# Lecture notes: a minibinder against a PAS domain-containing protein from *Nisaea* sp.

Target, PAS domain-containing protein: MFLFWQQKSGGRKAPARNDFDVPELLPWLPHLMLSDLLHDGTDIRFRVIGTWITEQFGRDDSGKTASEINFAGRSQSILAQYNLAASEMAPVKFRGAFINYTGAEDFRIAERLVLPLSTDGETCTKLLTGIYFLDS

Starting binder, 75 residues: QITFSREGETDVRFVAELFDDGDEDDPLVSEARRFLRAVRRARRRGLSDAEIRRRFGPRYERLMDAFAERYRRRQ

The complexes and the effects on binding described here are computed from modelled structures, and no experiment has yet tested them.

1. The first round makes three changes to the binder: phenylalanine 14 to leucine, glutamate 17 to lysine and aspartate 20 to asparagine. The trio is predicted to bind more weakly than the start, which remains the running best. Phe14, on helix 1, lay against the target's Leu25, Leu29, Leu34, Val48 and Leu128. Glu17, on the same helix, packed on the target's Arg47 and Val48, and its backbone hydrogen-bonded to Lys126. Asp20, in the following loop, only grazed Lys126. The variant could not be modelled reliably, so its new contacts are unknown. A likely contributor is Lys17, which would bring positive charge towards Arg47 and Lys126, but the round cannot separate the three.

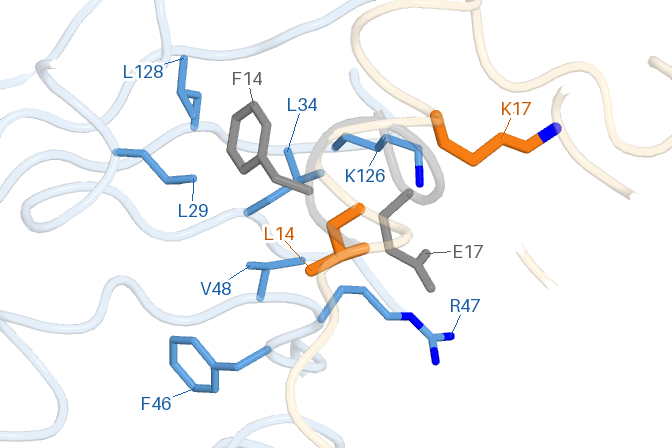
Phenylalanine 14 to leucine and glutamate 17 to lysine, laid onto the earlier design's pose, with the old side chains gray, the new ones orange and the target's Leu29, Leu34, Phe46, Arg47, Val48, Lys126 and Leu128 blue. Only one of the repeated predictions is pictured each time, with dashes for its possible hydrogen bonds; the text follows the consensus of the predictions, so the two can differ.

2. Next come threonine 10 to valine, aspartate 11 to asparagine and valine 15 to leucine, all on helix 1. Together they are predicted to bind more tightly, and the variant becomes the running best. Residue 10 goes from brushing the target's Val48, Ile49 and Thr51 to settling against Thr51. Residue 11 keeps its packing on Leu29 but loses Leu26, and residue 15 stays against Val22. These are small shifts, and they do not show which change helps.

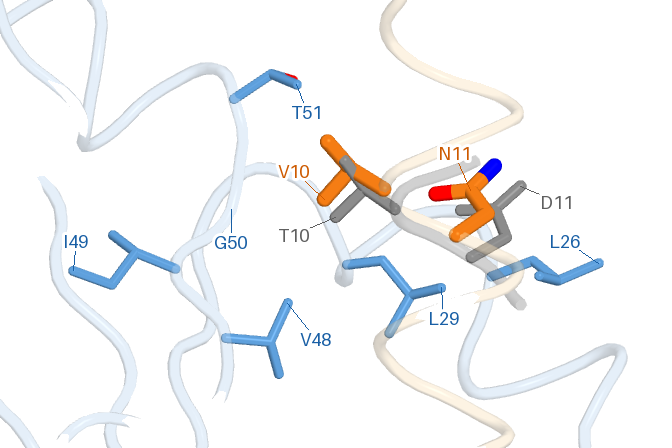
Threonine 10 to valine and aspartate 11 to asparagine, near the target's Leu26, Leu29, Val48, Ile49, Gly50 and Thr51.

3. This round pairs aspartate 21 to glutamate with arginine 70 to glutamine. The modelled interaction is about as strong as before, and the running best stays. Asp21, in the loop after helix 1, formed a salt bridge with the target's Arg17. Glu21 keeps it and adds a hydrogen bond to Thr119. Arg70, on helix 3, merely grazed Asn18, and Gln70 has no lasting contact. Both acids can pair with Arg17, which may be why so little changes.

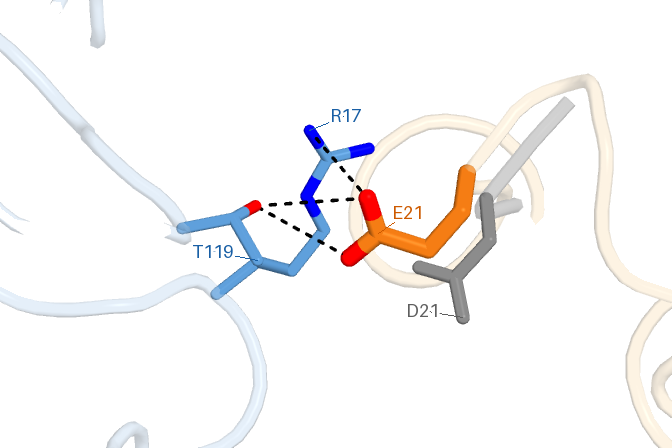
Aspartate 21 to glutamate, near the target's Arg17 and Thr119.

4. Valine 10 to threonine is the only change here, restoring the starting residue. It is expected to be neither a stronger nor a weaker binder in any clear way, so Val10 stays. Either side chain packs on the target's Thr51. The two are similar in size, which fits the even result, and it suggests that valine 10 was not the main source of the gain in round 2.

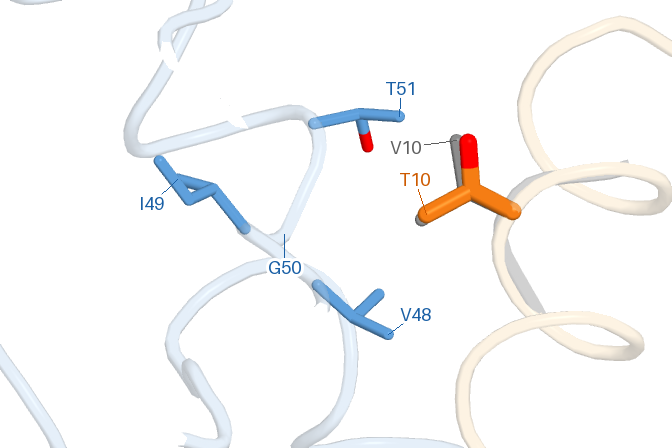
Valine 10 to threonine, near the target's Val48, Ile49, Gly50 and Thr51.

5. Now aspartate 20 becomes glutamate. Predicted binding hardly moves, and the running best is kept. What residue 20 offers is a hydrogen bond from its backbone to the target's Arg17, and this is present before and after. Because the backbone makes the contact and the charge is unchanged, a longer acid plausibly makes little difference.

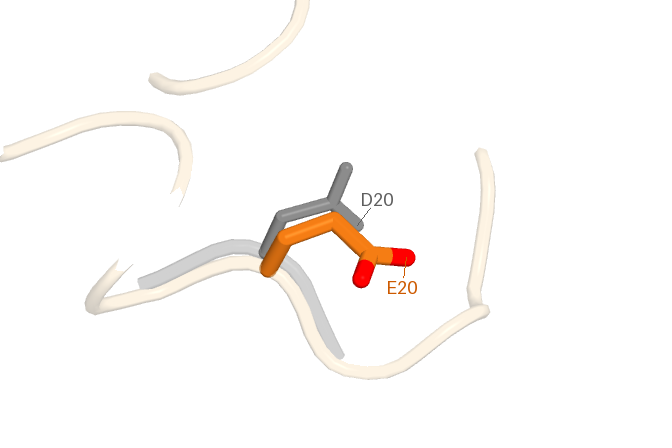
Aspartate 20 to glutamate, with no target residue close enough to be drawn.

6. Asparagine 11 to aspartate undoes another part of round 2. The modelled interaction comes out level, and Asn11 stays in the running best. Both residues pack on the target's Leu29. They are nearly the same size, and the added charge meets no charged partner among the contacts, so the level result is unsurprising. With positions 10 and 11 both tolerating reversal, leucine 15 looks the likelier source of the earlier gain, though it was never tested alone.

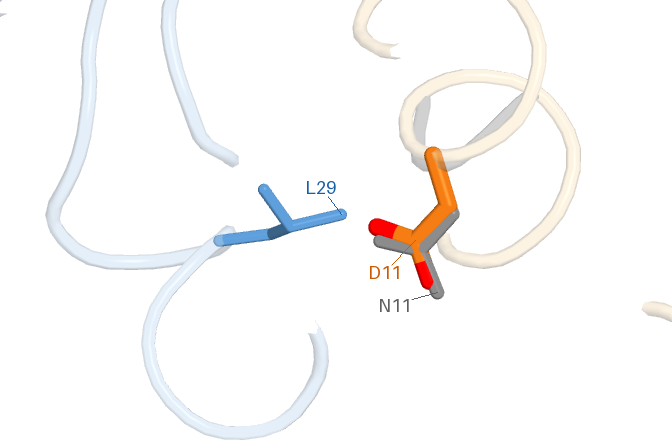
Asparagine 11 to aspartate, near the target's Leu29.

7. Arginine 70 to glutamine returns, this time alone. It is predicted to bind about as well as the running best, which is unchanged. Arg70 only skimmed the target's Asn18, and Gln70 makes no stable contact. A side chain that contributes so little can probably be swapped at little cost.

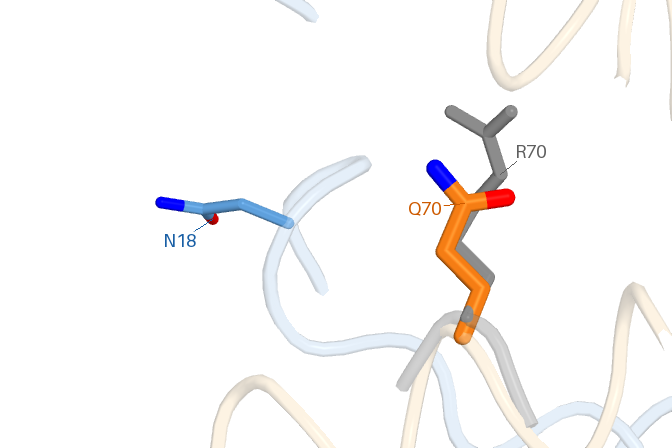
Arginine 70 to glutamine, near the target's Asn18.

8. Phenylalanine 14 to isoleucine is a single change on helix 1. It is expected to be a far stronger binder and becomes the running best. Phe14 touched six target residues: Leu29, Leu32, Met33, Leu34, Val48 and Leu128. Ile14 keeps only Leu29 and Val48. Elsewhere, the binder's Leu15 gains packing on Leu29, and the backbones of Glu17 and Phe19 gain hydrogen bonds to Lys126 and Arg17. A smaller greasy residue may let the neighbouring helix residues sit better, but a count of residue 14's own contacts would not have foretold the result.

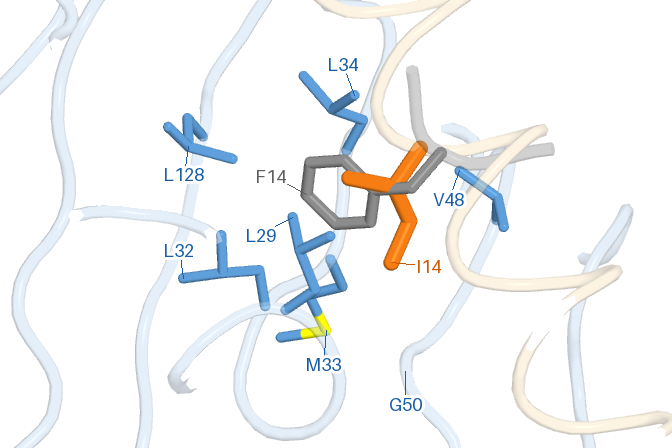
Phenylalanine 14 to isoleucine, near the target's Leu29, Leu32, Met33, Leu34, Val48, Gly50 and Leu128.

9. Three changes arrive together: asparagine 11 to glutamine, leucine 18 to isoleucine and tyrosine 71 to methionine. The modelled interaction gets much weaker, and the running best stands. Asn11 packed on the target's Leu29, and Leu18 on Phe20 and Leu34. Tyr71, in the loop after helix 3, packed on Val22 and paired with it backbone to backbone. No trustworthy model of the variant exists, so the loss cannot be assigned to any one of them.

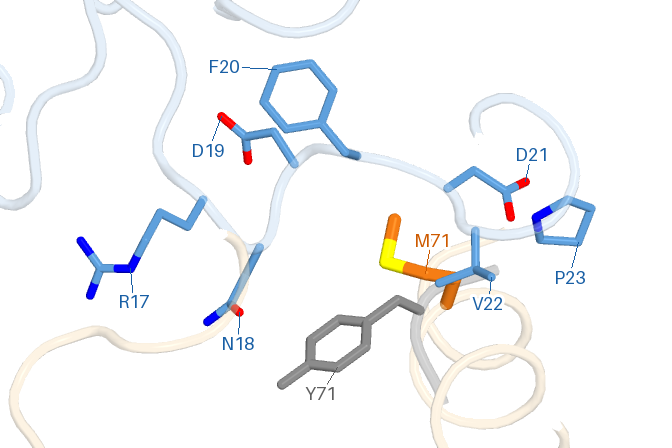
Tyrosine 71 to methionine, near the target's Arg17, Asn18, Asp19, Phe20, Asp21, Val22 and Pro23.

10. Arginine 73 to glutamate reverses a charge near the binder's C-terminus. It is predicted to bind more weakly, and Arg73 is retained. The arginine packed on the target's Asp19 and Asp21, its side chain hydrogen-bonded to the backbone of Asp19, and its own backbone hydrogen-bonded to Asp21. Glu73 holds none of this. Although Arg73 sat near the like-charged Lys8, the two aspartates probably favour a positive residue and repel a negative one.

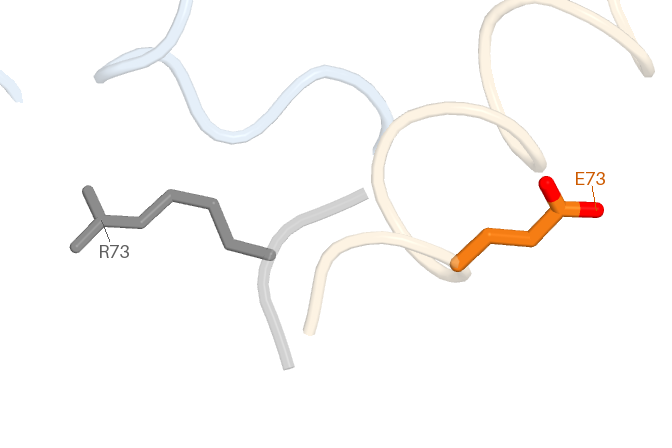
Arginine 73 to glutamate, with the old binder laid onto the new pose and no target residue close enough to be drawn.

11. The changes here are glutamate 7 to glutamine, arginine 13 to serine and glutamate 17 to arginine, all on helix 1. As a set they are expected to make a far weaker binder, and none is carried forward. Glu7 packed on the target's Pro30 and Thr51, and Arg13 on Val48. Glu17 formed a salt bridge with Arg47, packed on Val48 and reached Lys126 through its backbone. The new pose is too uncertain to read. Arginine at 17 would set like charges against each other, a plausible part of the loss, but only a part of what changed.

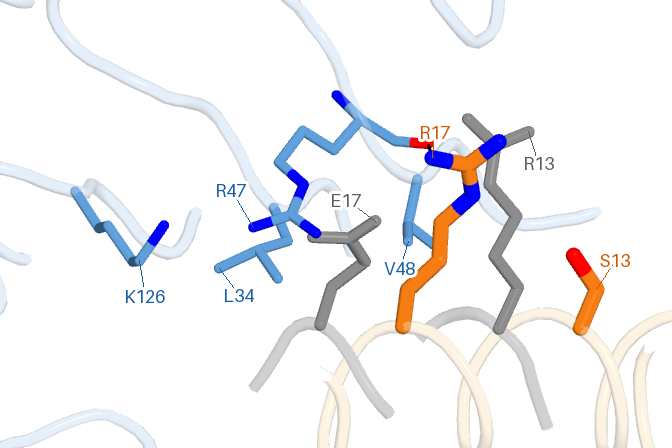
Glutamate 17 to arginine and arginine 13 to serine, near the target's Leu34, Arg47, Val48 and Lys126.

12. Leucine 15 to phenylalanine is tried alone. The prediction is much weaker binding, so Leu15 remains. Phe15 actually touches more of the target, packing on Val22, Leu25, Leu26 and Leu29 where Leu15 had only Leu29. Meanwhile Glu17 loses its backbone hydrogen bond to Lys126, and Tyr71 its backbone pairing with Val22. The ring may simply be too bulky here, gaining its own contacts at its neighbours' expense.

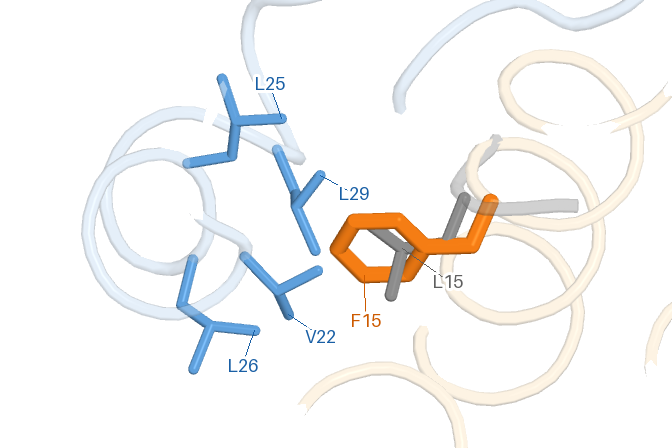
Leucine 15 to phenylalanine, near the target's Val22, Leu25, Leu26 and Leu29.

13. Asparagine 11 to glutamine appears again, now with arginine 72 to leucine. The pair is predicted to bind far more weakly, and the running best holds. Asn11 packed on the target's Leu29 and Arg72 on Pro23. The variant's contacts cannot be modelled with confidence, so the cause stays open. Glutamine 11 has now featured in two large losses, each time in company.

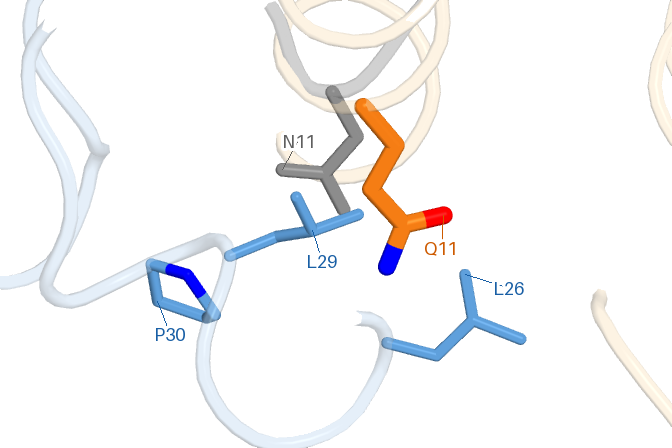
Asparagine 11 to glutamine, near the target's Leu26, Leu29 and Pro30.

14. Glutamate 7 to glutamine is now isolated. The modelled interaction gets weaker, and Glu7 stays. Both side chains pack on the target's Pro30 and Thr51, so the direct contacts do not explain the drop. Further along the helix, Glu17 loses its backbone hydrogen bond to Lys126 and Phe19 its packing on Phe20. The change removes a negative charge, but no contact shows why that charge should matter.

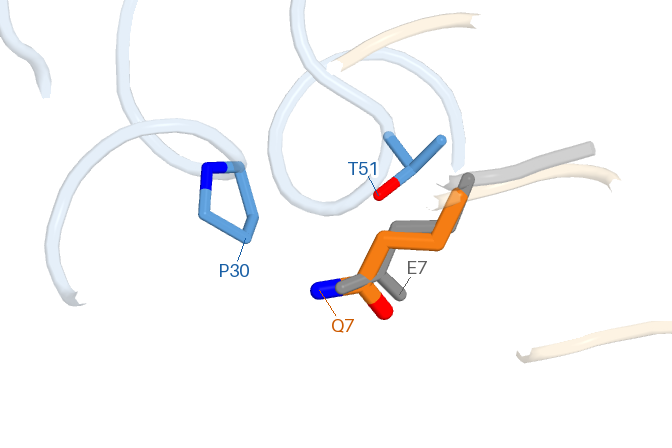
Glutamate 7 to glutamine, near the target's Pro30 and Thr51.

15. Glycine 8 to alanine and valine 10 to alanine trim and fill helix 1 at once. The pair is predicted to bind more tightly and becomes the running best. Residue 8 has no lasting contact before or after. Residue 10 gives up its packing on the target's Thr51 for a light touch on Val48, Ile49 and Thr51. In exchange, the binder's Ile2 now packs on Thr51 and Glu55, and Ile14 adds Leu32. The smaller residue 10 may make room for Ile2, though the two changes were never separated.

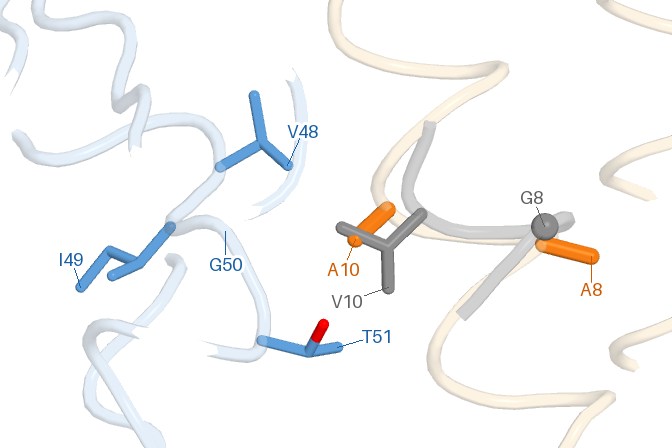
Valine 10 to alanine and glycine 8 to alanine, near the target's Val48, Ile49, Gly50 and Thr51.

16. This round combines alanine 10 to valine, glutamate 17 to aspartate and isoleucine 52 to leucine. Predicted binding is about level, and the running best is unchanged. Val10 packs on the target's Gly50 and Thr51. Glu17 had packed on Leu34 and bridged both Arg47 and Lys126; Asp17 packs on Arg47 and reaches Lys126 through its backbone. Residue 52, on helix 3, has no steady contact either way. Keeping an acid at 17 may limit the cost, although offsetting effects cannot be excluded.

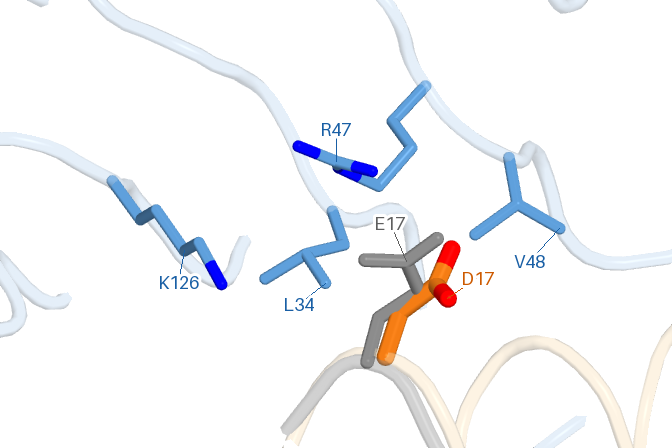
Glutamate 17 to aspartate, near the target's Leu34, Arg47, Val48 and Lys126.

17. Isoleucine 2 to asparagine, glutamate 17 to aspartate and phenylalanine 19 to leucine are made together. The result is expected to be a far weaker binder, and the running best stays. Asn2 swaps packing on the target's Thr51 and Glu55 for a hydrogen bond to Glu55. Asp17 keeps the salt bridge with Arg47 but not the one with Lys126. Leu19 only brushes Asn18, where Phe19 packed on Arg17 and Val22 and hydrogen-bonded to Arg17 through its backbone. Since aspartate 17 was part of a level result in round 16, the changes at 2 and 19 are the likelier culprits, alone or jointly.

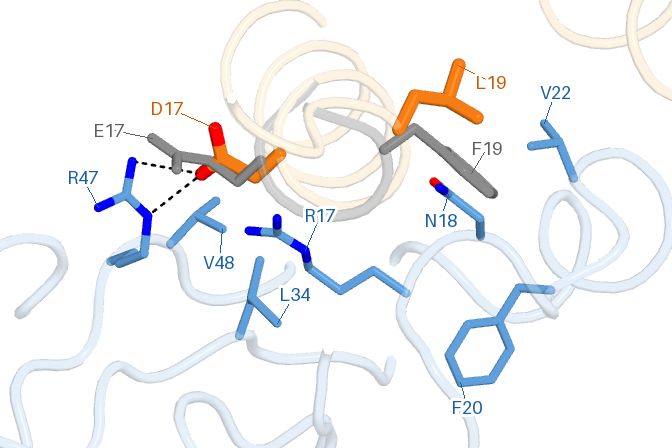
Glutamate 17 to aspartate and phenylalanine 19 to leucine, near the target's Arg17, Asn18, Phe20, Val22, Leu34, Arg47 and Val48.

The overall best is the design from round 15. It carries alanine 8, alanine 10, asparagine 11, isoleucine 14 and leucine 15, and is predicted to bind far more tightly than the start.

Best design: QITFSREAEANVRILAELFDDGDEDDPLVSEARRFLRAVRRARRRGLSDAEIRRRFGPRYERLMDAFAERYRRRQ

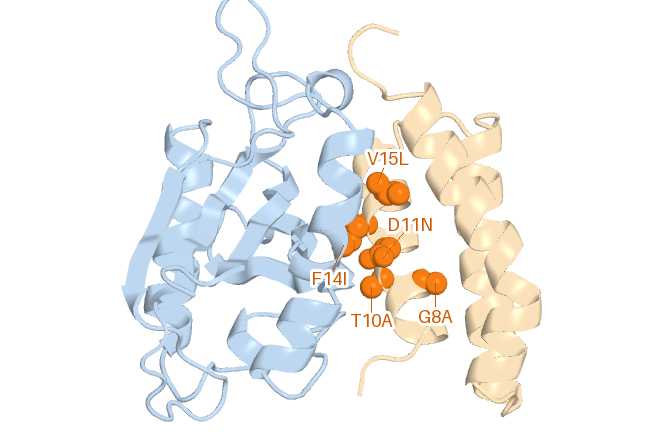
The whole final complex, with the target pale blue, the binder pale orange and the side chains that differ from the start shown as orange spheres.

What does this target want from a binder? The predictions favour a first helix with a greasy face of moderate size. Position 14, against the target's Leu29, Leu32 and Val48, does best with isoleucine; leucine there was tried only in a losing trio. Position 15, near Leu29, favours leucine and disfavours phenylalanine. Position 10 accepts threonine, valine or alanine, with alanine in the best design.

Charge matters at the edges. Position 17 faces Arg47 and Lys126 and should stay acidic: both sets containing a positive residue there did worse. Position 21 can be either acid, opposite Arg17. Position 73, beside Asp19 and Asp21, should stay arginine. Position 7 favours glutamate, for reasons the contacts leave unclear.

Other advice is more tentative. Keeping Ile2, Leu18, Phe19, Tyr71 and Arg72 seems prudent, since each was altered only in sets that lost heavily. Asparagine or aspartate suits position 11, while glutamine is suspect. Position 70 can vary freely between arginine and glutamine. Above all, the predictions warn against judging a change by its own contacts alone: the swap to isoleucine 14 shed contacts and gained strength, while phenylalanine 15 did the reverse.